Q: A loop phenylalanine stands out at this site, alongside two tyrosines and several acidic residues. The target is a DUF551 domain-containing protein from Erwiniaceae, and the binder is an 80-residue minibinder.

Target sequence: MRITEEALNEAIEGKRELGEIGLRFALKELRDFRQGLQWISVSEKLPDKEAWYLVKTVFNDSRYEVQRWDDKGRTWLGDDYSYELDDITHYMPIPKSLSASPYP

Starting binder: GFKIKNVESALATPREDENGRPVYRIKVPYRNENNKLMLERFDIPASSEFAKEIKRISPEPGKLIDVEEFKRVARKYLPQ

Computed backbone of the complex, before any changes:
């Protein structure tokens, strides 16, 4: 069960106090969201699916790119170029809040 | 092809070519004419003067080279 957007906004604006149950749901959702927005180090684990991911490169840790993991080739494929295995440091599944993402 | 002025970063890693000879693999993110991020990748012989200068300005293999130092060296050996 999730707190409604209206209740959340009212609580943030100081117009509503959440009860203990509402607070627990909000905190659980926050924890789940933080866990789902977690960079996975390629040195710890490579992707188990040939899917598109958000990636961080060795070239710029402030820019995120979208690359497809190619399990057979052990490489990262983009629309215009690819990266070698040691060019990517971290990856993340594309969050569900981006369900309209053009990347399956 | 990239223009040196459009380079965003660079690094070099030691590798071997298909004959086992030492090379430095140069990797260069850059912006093209449409401001789109691209990646140029090429090898140079480790014995070359270009590679010797790249090694001198590299903090260590696989670490980013100061982009202005890279551009200064690249202008000597690559087309503008």
């Amino acid at each position: 069960m999730r707190i409604t957007e209206e209740a959340l906004n009212e609580a943030i604006e100081g117009k509503r106090e959440l009860g203990e149950i509402g607070l627990r749901f909000a905190l659980k959702e926050l924890r789940d969201f933080r866990q789902g927005l977690q960079w996975i180090s390629v040195s710890e684990k490579l992707p188990d699916k040939e899917a598109w991911y958000l990636v961080k490169t060795v070239f710029n840790d402030s820019r995120y790119e979208v690359q497809r993991w190619d399990d057979k080739g052990r490489t990262w494929l983009g629309d215009d170029y690819s990266y070698e295995l040691d060019d990517i440091t971290h990856y993340m599944p594309i969050p569900k809040s981006l369900s309209a993402s053009p990347y399956p | 092809g990239f223009k040196i002025k459009n380079v965003e970063s660079a690094l070099a890693t030691p590798r071997e070519d298909e004959n086992g000879r030492p090379v430095y693999r140069i990797k260069v993110p850059y912006r093209n004419e449409n401001n789109k991020l691209m990646l140029e990748r090429f090898d140079i012989p480790a014995s070359s003067e270009f590679a010797k200068e790249i090694k001198r300005i590299s903090p260590e293999p696989g670490k980013l080279i100061d982009v202005e130092e890279f551009k200064r060296v690249a202008r000597k050996y690559l087309p503008q």

How do they meet?

A: The binder's Leu11, Pro29, Leu39 and Leu64 gather around that phenylalanine, the target's Phe59. The binder's Arg15, Arg25 and Lys27 form salt bridges with an acidic patch of target Glu84, Asp86 and Asp87. All structures and effects on binding here are computed predictions, not measurements.

Q: The first trial puts aspartate in place of Arg25 and isoleucine in place of both Leu39 and Leu64. What happens?

A: It ranks far lower than the start, which remains the current lead. No reliable pose emerges. Arg25 pairs with target Glu84, so an acid there may be repelled, but the two leucines against target Phe59 change too.

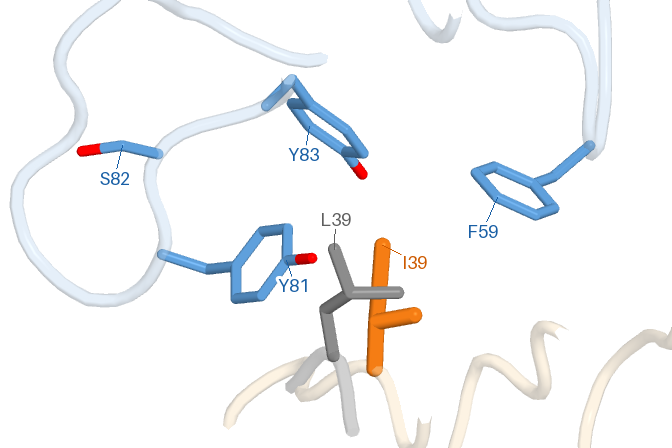
Isoleucine in place of Leu39 near target Phe59, Tyr81 and Tyr83, with the old side chain gray, the new one orange and target residues blue. Throughout, dashed lines are the polar contacts of just the one model drawn; the text counts only contacts that most of the models share.

Q: What about arginine in place of Lys27, lysine in place of Arg31 and tryptophan in place of Leu37?

A: These edits are expected to hurt, and the binder's placement becomes uncertain. Lys27 reaches across the target's acidic patch, while Arg31 and Leu37 sit by target Arg63. Every charge is preserved, so size or shape may be the trouble.

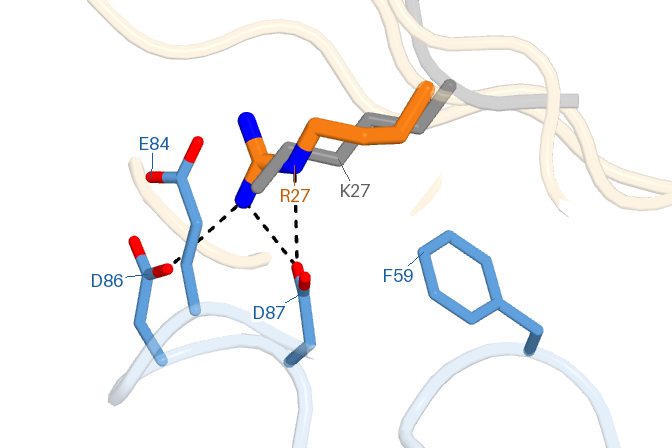
Arginine in place of Lys27, with target Phe59, Glu84, Asp86 and Asp87.

Q: And alanine in place of Ser9, with glutamine in place of Pro29?

A: The modelled interaction gets stronger, and this becomes the current lead. On the first strand, Ala9 rests against target Phe59, which serine only grazes. On the second, Gln29 keeps proline's contact with that ring and adds hydrogen bonds to target Arg63 and Tyr83. Arg63 also loses its salt bridge with binder Glu8 and its like-charged neighbour, binder Arg31. Better packing and hydrogen bonding could both contribute.

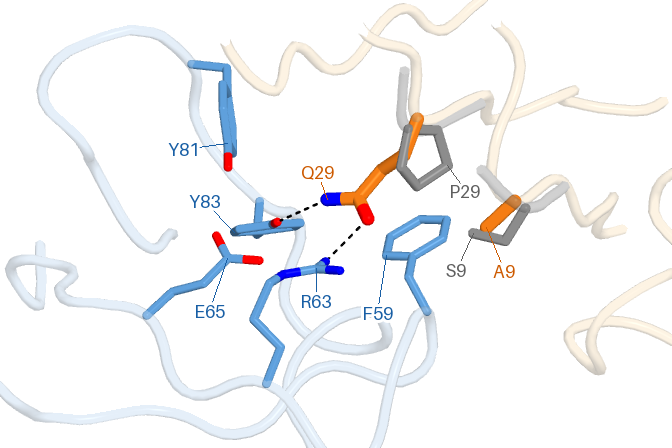
Glutamine in place of Pro29 and alanine in place of Ser9, with target Phe59, Arg63 and Tyr83.

Q: How does asparagine in place of Lys27 fare, with arginine in place of Gln29 and methionine in place of Leu39?

A: This is expected to be a much weaker binder, with no dependable pose. Asparagine lacks the charge behind Lys27's salt bridges, and arginine may bring positive charge too near target Arg63.

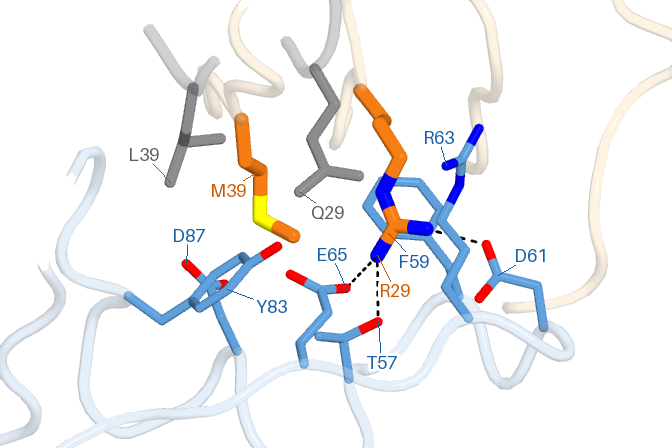
Arginine in place of Gln29 and methionine in place of Leu39, with target Phe59, Arg63 and Tyr83.

Q: Glutamate in place of Arg15 and glutamine in place of Leu39?

A: The pair ranks far lower, and the binder cannot be placed with confidence. One edit reverses a charge facing target Glu84 and Asp86; the other puts a polar amide where leucine meets target Phe59, Tyr81 and Tyr83. Either could be costly.

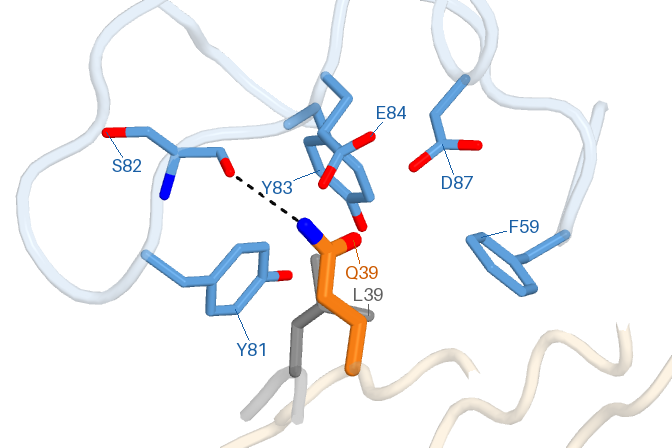
Glutamine in place of Leu39, with target Phe59, Tyr81 and Tyr83.

Q: What follows from glutamate in place of Gln29, tryptophan in place of Leu39 and lysine in place of Arg41?

A: The modelled interaction gets much weaker, leaving the new contacts unclear. Tryptophan may crowd the target's aromatic rings, though the edits also replace Gln29, with its hydrogen bonds, and Arg41, which bonds to the backbone of target Ser82.

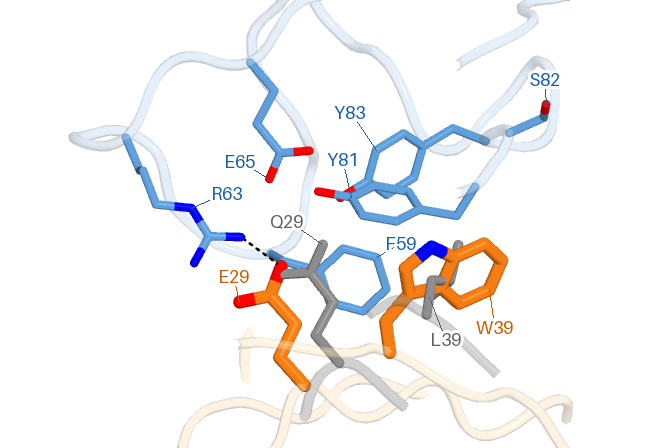
Glutamate in place of Gln29 and tryptophan in place of Leu39, with target Phe59, Arg63 and Tyr83.

Q: And aspartate in place of Arg15, with methionine in place of Leu39?

A: That ranks lower. Asp15 holds no lasting contact where arginine bridges to target Glu84 and Asp86, and binder Arg41 loses its hydrogen bond. Met39 touches the same rings as leucine, so the charge reversal seems the likelier cause.

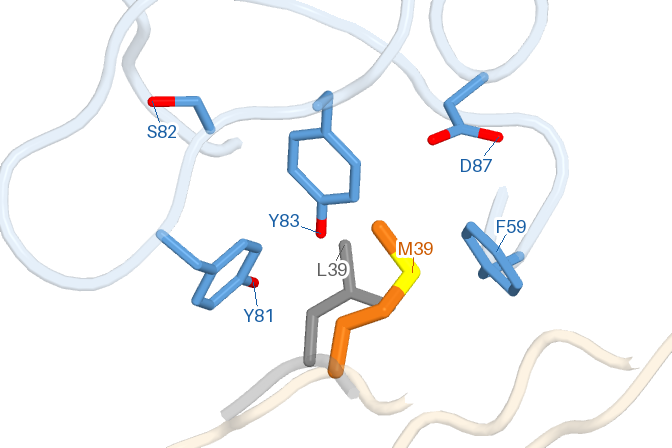
Methionine in place of Leu39, with target Phe59, Tyr81 and Tyr83.

Q: What of tryptophan in place of Lys27 and arginine in place of Met38?

A: They are expected to hurt badly, and no trustworthy pose results. Met38 only brushes target Asp80 and Tyr81 in the current lead, so suspicion falls mainly on losing Lys27's salt bridges.

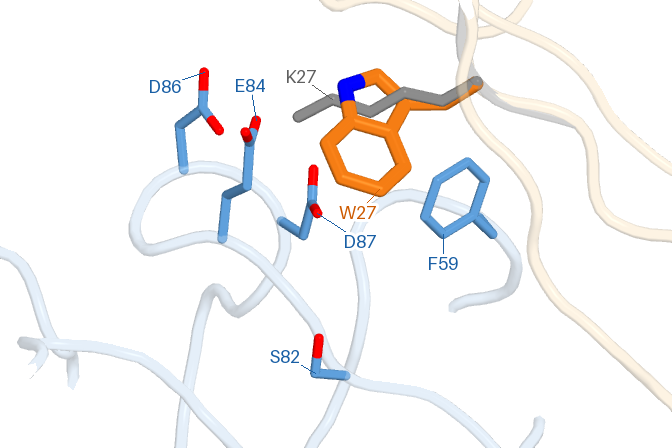
Tryptophan in place of Lys27, laid onto the earlier design's pose, with target Phe59, Glu84, Asp86 and Asp87.

Q: Isoleucine in place of Arg41 and valine in place of Leu64?

A: This ranks higher and becomes the current lead. Ile41, on the third strand, still lies against target Glu84 but gives up the hydrogen bond to target Ser82. Val64, in a loop, keeps the contact with target Phe59. No new contact explains the gain; perhaps isoleucine's branched side chain suits the strand.

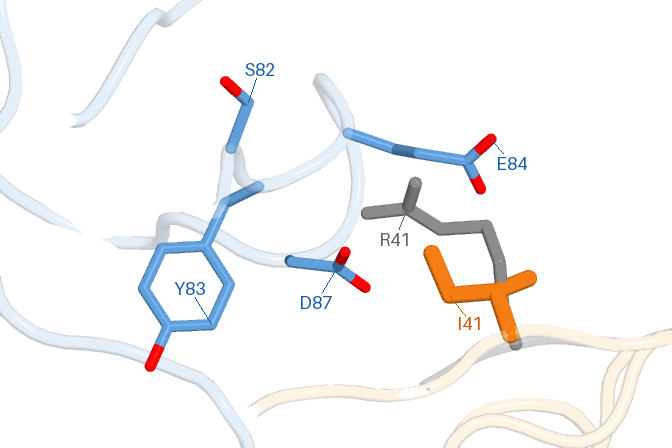
Isoleucine in place of Arg41, with target Ser82 and Glu84.

Q: How about valine in place of Thr13, leucine in place of Tyr24 and aspartate in place of Glu69?

A: The result is expected to be a stronger binder, and all three edits carry forward. The contacts do not say why: position 13 only skims target Asp86 before and after, and the other two make no steady contact.

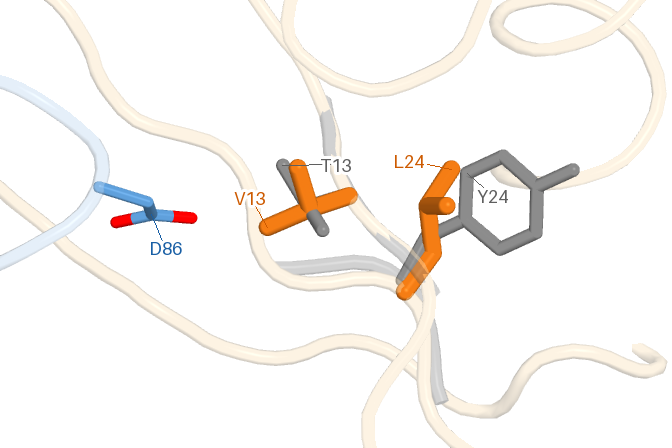
Valine in place of Thr13 and leucine in place of Tyr24, with target Asp86.

Q: What does lysine in place of Arg25 do, with tyrosine in place of Leu39?

A: The ranking is about level, so the current lead stays. Lys25 preserves the salt bridge to target Glu84 and also leans against it. Tyr39 keeps leucine's aromatic neighbours and adds a hydrogen bond to target Asp87. The extra contacts bring no evident net gain.

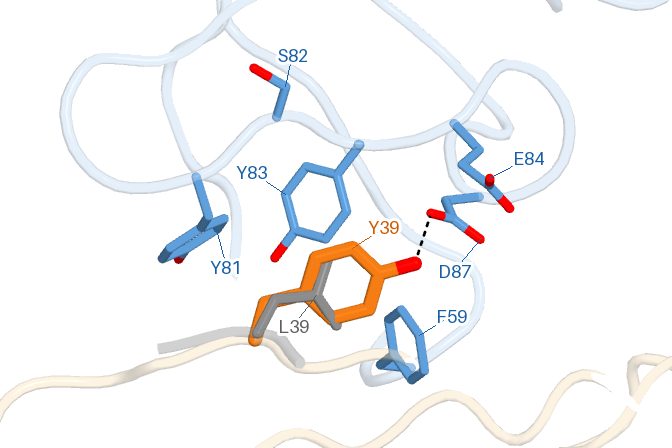
Tyrosine in place of Leu39, with target Phe59, Tyr81, Tyr83 and Asp87.

Q: And tyrosine in place of Leu24, with lysine in place of Gln29?

A: The modelled interaction gets weaker. Lys29 gains salt bridges to target Asp61 and Glu65, but trades the hydrogen bond to target Arg63 for a close approach of like charges. Binder Arg31 also nears Arg63, binder Glu8 pairs with it again, and binder Lys27 leaves target Phe59. Repulsion may outweigh the new bridges, although position 24 could matter without touching the target.

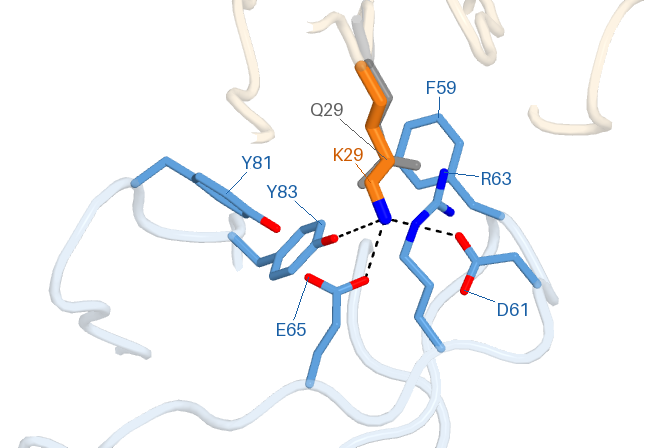
Lysine in place of Gln29, with target Asp61, Arg63 and Glu65.

Q: Glutamate in place of Leu11, phenylalanine in place of Val13 and serine in place of Ile41?

A: These rank far lower, with no convincing pose. Leu11 covers target Phe59, and a carboxylate probably suits neither that ring nor the acids nearby. The added bulk at 13 and the smaller side chain at 41 may contribute.

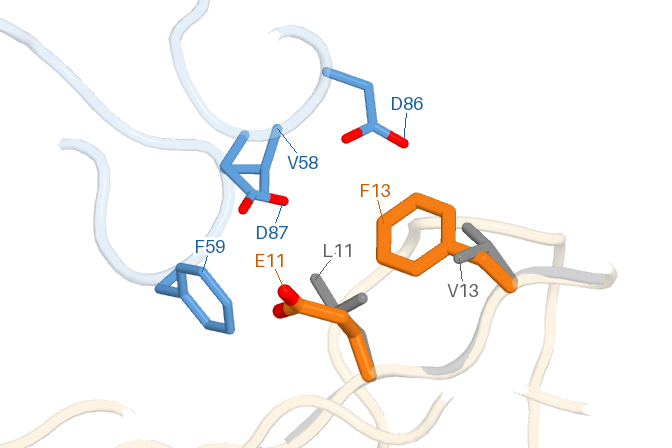
Glutamate in place of Leu11 and phenylalanine in place of Val13, laid onto the earlier design's pose, with target Phe59 and Asp86.

Q: What happens with isoleucine in place of Leu39 and asparagine in place of Ile41?

A: A much weaker binder is expected. Ile39 meets the same target rings as leucine, while Asn41 hardly reaches target Glu84. Lost packing at 41 or altered branching at 39 may be responsible, but the contacts change little for so large a drop.

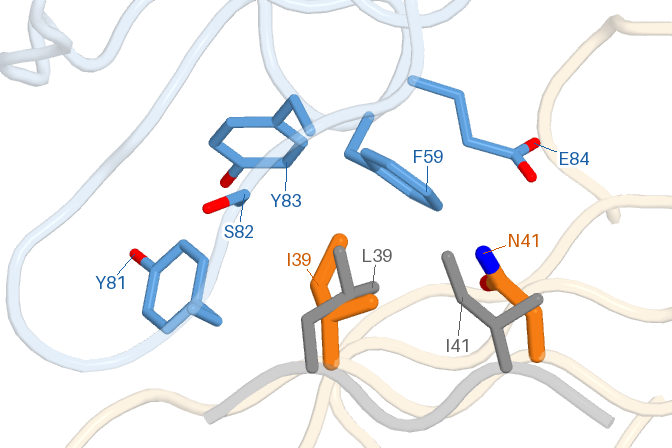
Isoleucine in place of Leu39 and asparagine in place of Ile41, with target Phe59, Tyr83 and Glu84.

Q: And tyrosine in place of Lys36, with valine in place of Met38?

A: The modelled interaction gets far weaker. Lys36 forms a salt bridge with target Asp80, and Met38 lies against it. Tyr36 finds no steady partner and Val38 only grazes target Tyr81, which suggests that the hold on Asp80 matters.

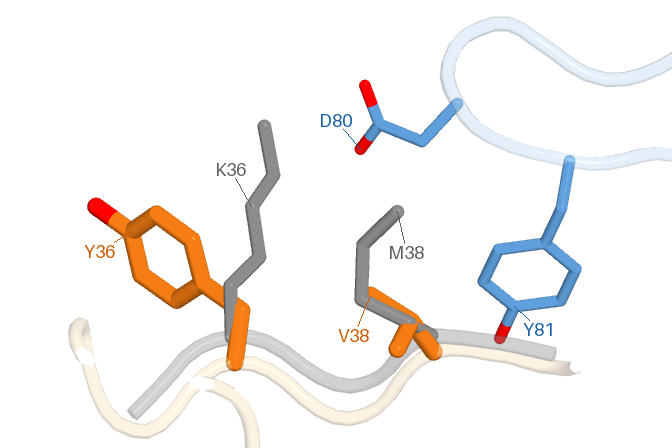
Valine in place of Met38 and tyrosine in place of Lys36, with target Asp80 and Tyr81.

Q: Phenylalanine in place of Leu39 and isoleucine in place of Val64?

A: Together they are expected to hurt. Both keep their partners and Phe39 also reaches target Ser82, but binder Arg31 comes close to the like charge of target Arg63. The larger side chains may shift the fit unfavorably.

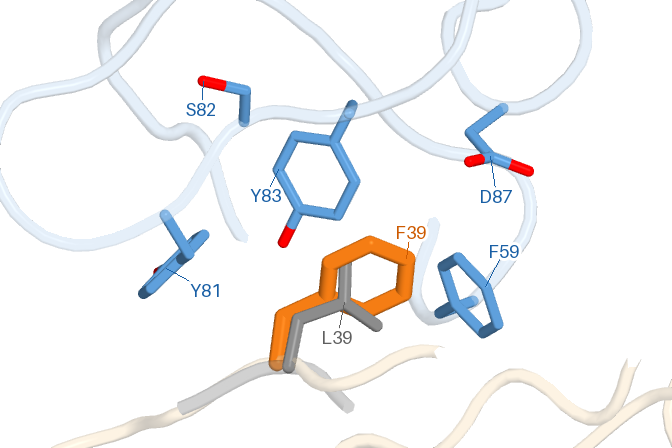
Phenylalanine in place of Leu39, with target Phe59, Tyr81, Ser82 and Tyr83.

Q: What about glycine in place of Asn35 and arginine in place of Lys55?

A: The ranking is essentially unchanged, and the current lead stands. Neither position, one in the third strand and one in the first helix, steadily touches the target before or after.

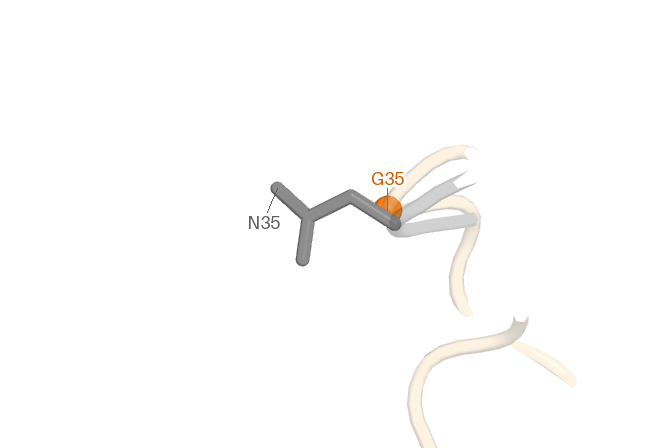
Glycine in place of Asn35, with no target residue close enough to draw.

Q: And tyrosine in place of Lys27, with phenylalanine in place of Leu39?

A: That ranks far lower, and its pose is unresolved. Neutral tyrosine cannot reproduce Lys27's salt bridges, a plausible cause, though Phe39 may share the blame.

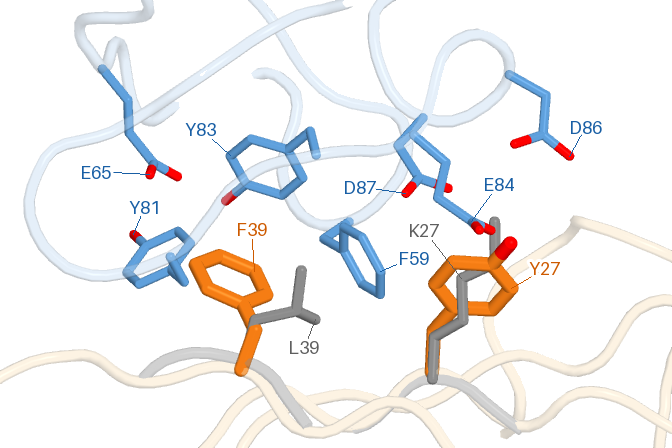
Phenylalanine in place of Leu39 and tyrosine in place of Lys27, laid onto the earlier design's pose, with target Phe59, Glu84, Asp86 and Asp87.

Q: Which design comes out on top?

A: The one carrying Ala9, Val13, Leu24, Gln29, Ile41, Val64 and Asp69. It ranks far higher than the start, and its interface is predicted with confidence.

Final binder: GFKIKNVEAALAVPREDENGRPVLRIKVQYRNENNKLMLEIFDIPASSEFAKEIKRISPEPGKVIDVEDFKRVARKYLPQ

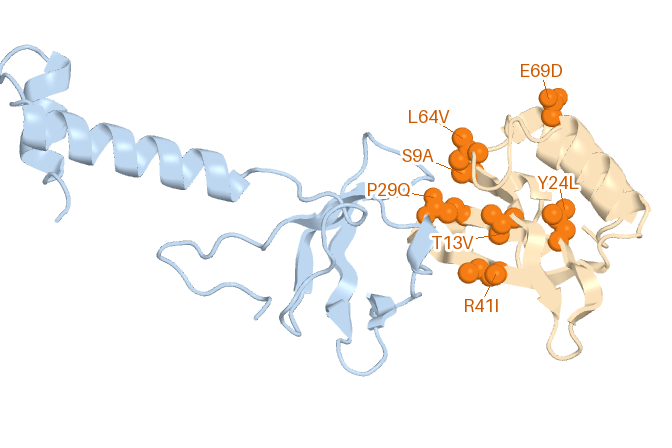
The whole final complex, with the target pale blue, the binder pale orange and side chains that differ from the start as orange spheres.

Q: So what does this target want from a binder?

A: The predictions favor modest nonpolar side chains around target Phe59: the binder's Ala9, Leu11, Leu39 and Val64, with tyrosine apparently tolerated at 39. They favor positive charges at binder positions 15, 25 and 27 facing the acidic patch, and Lys36 with Met38 against target Asp80. Neutral Gln29 supplies hydrogen bonds to target Arg63 and Tyr83, and nonpolar Ile41 rests on target Glu84.

Every trial combines edits, so single-position preferences remain inferences. With that caution, the predictions argue against acids facing the acidic patch, replacing Lys27, charged or small polar residues at 11, 39 and 41, letting go of target Asp80, and extra positive charge beside target Arg63.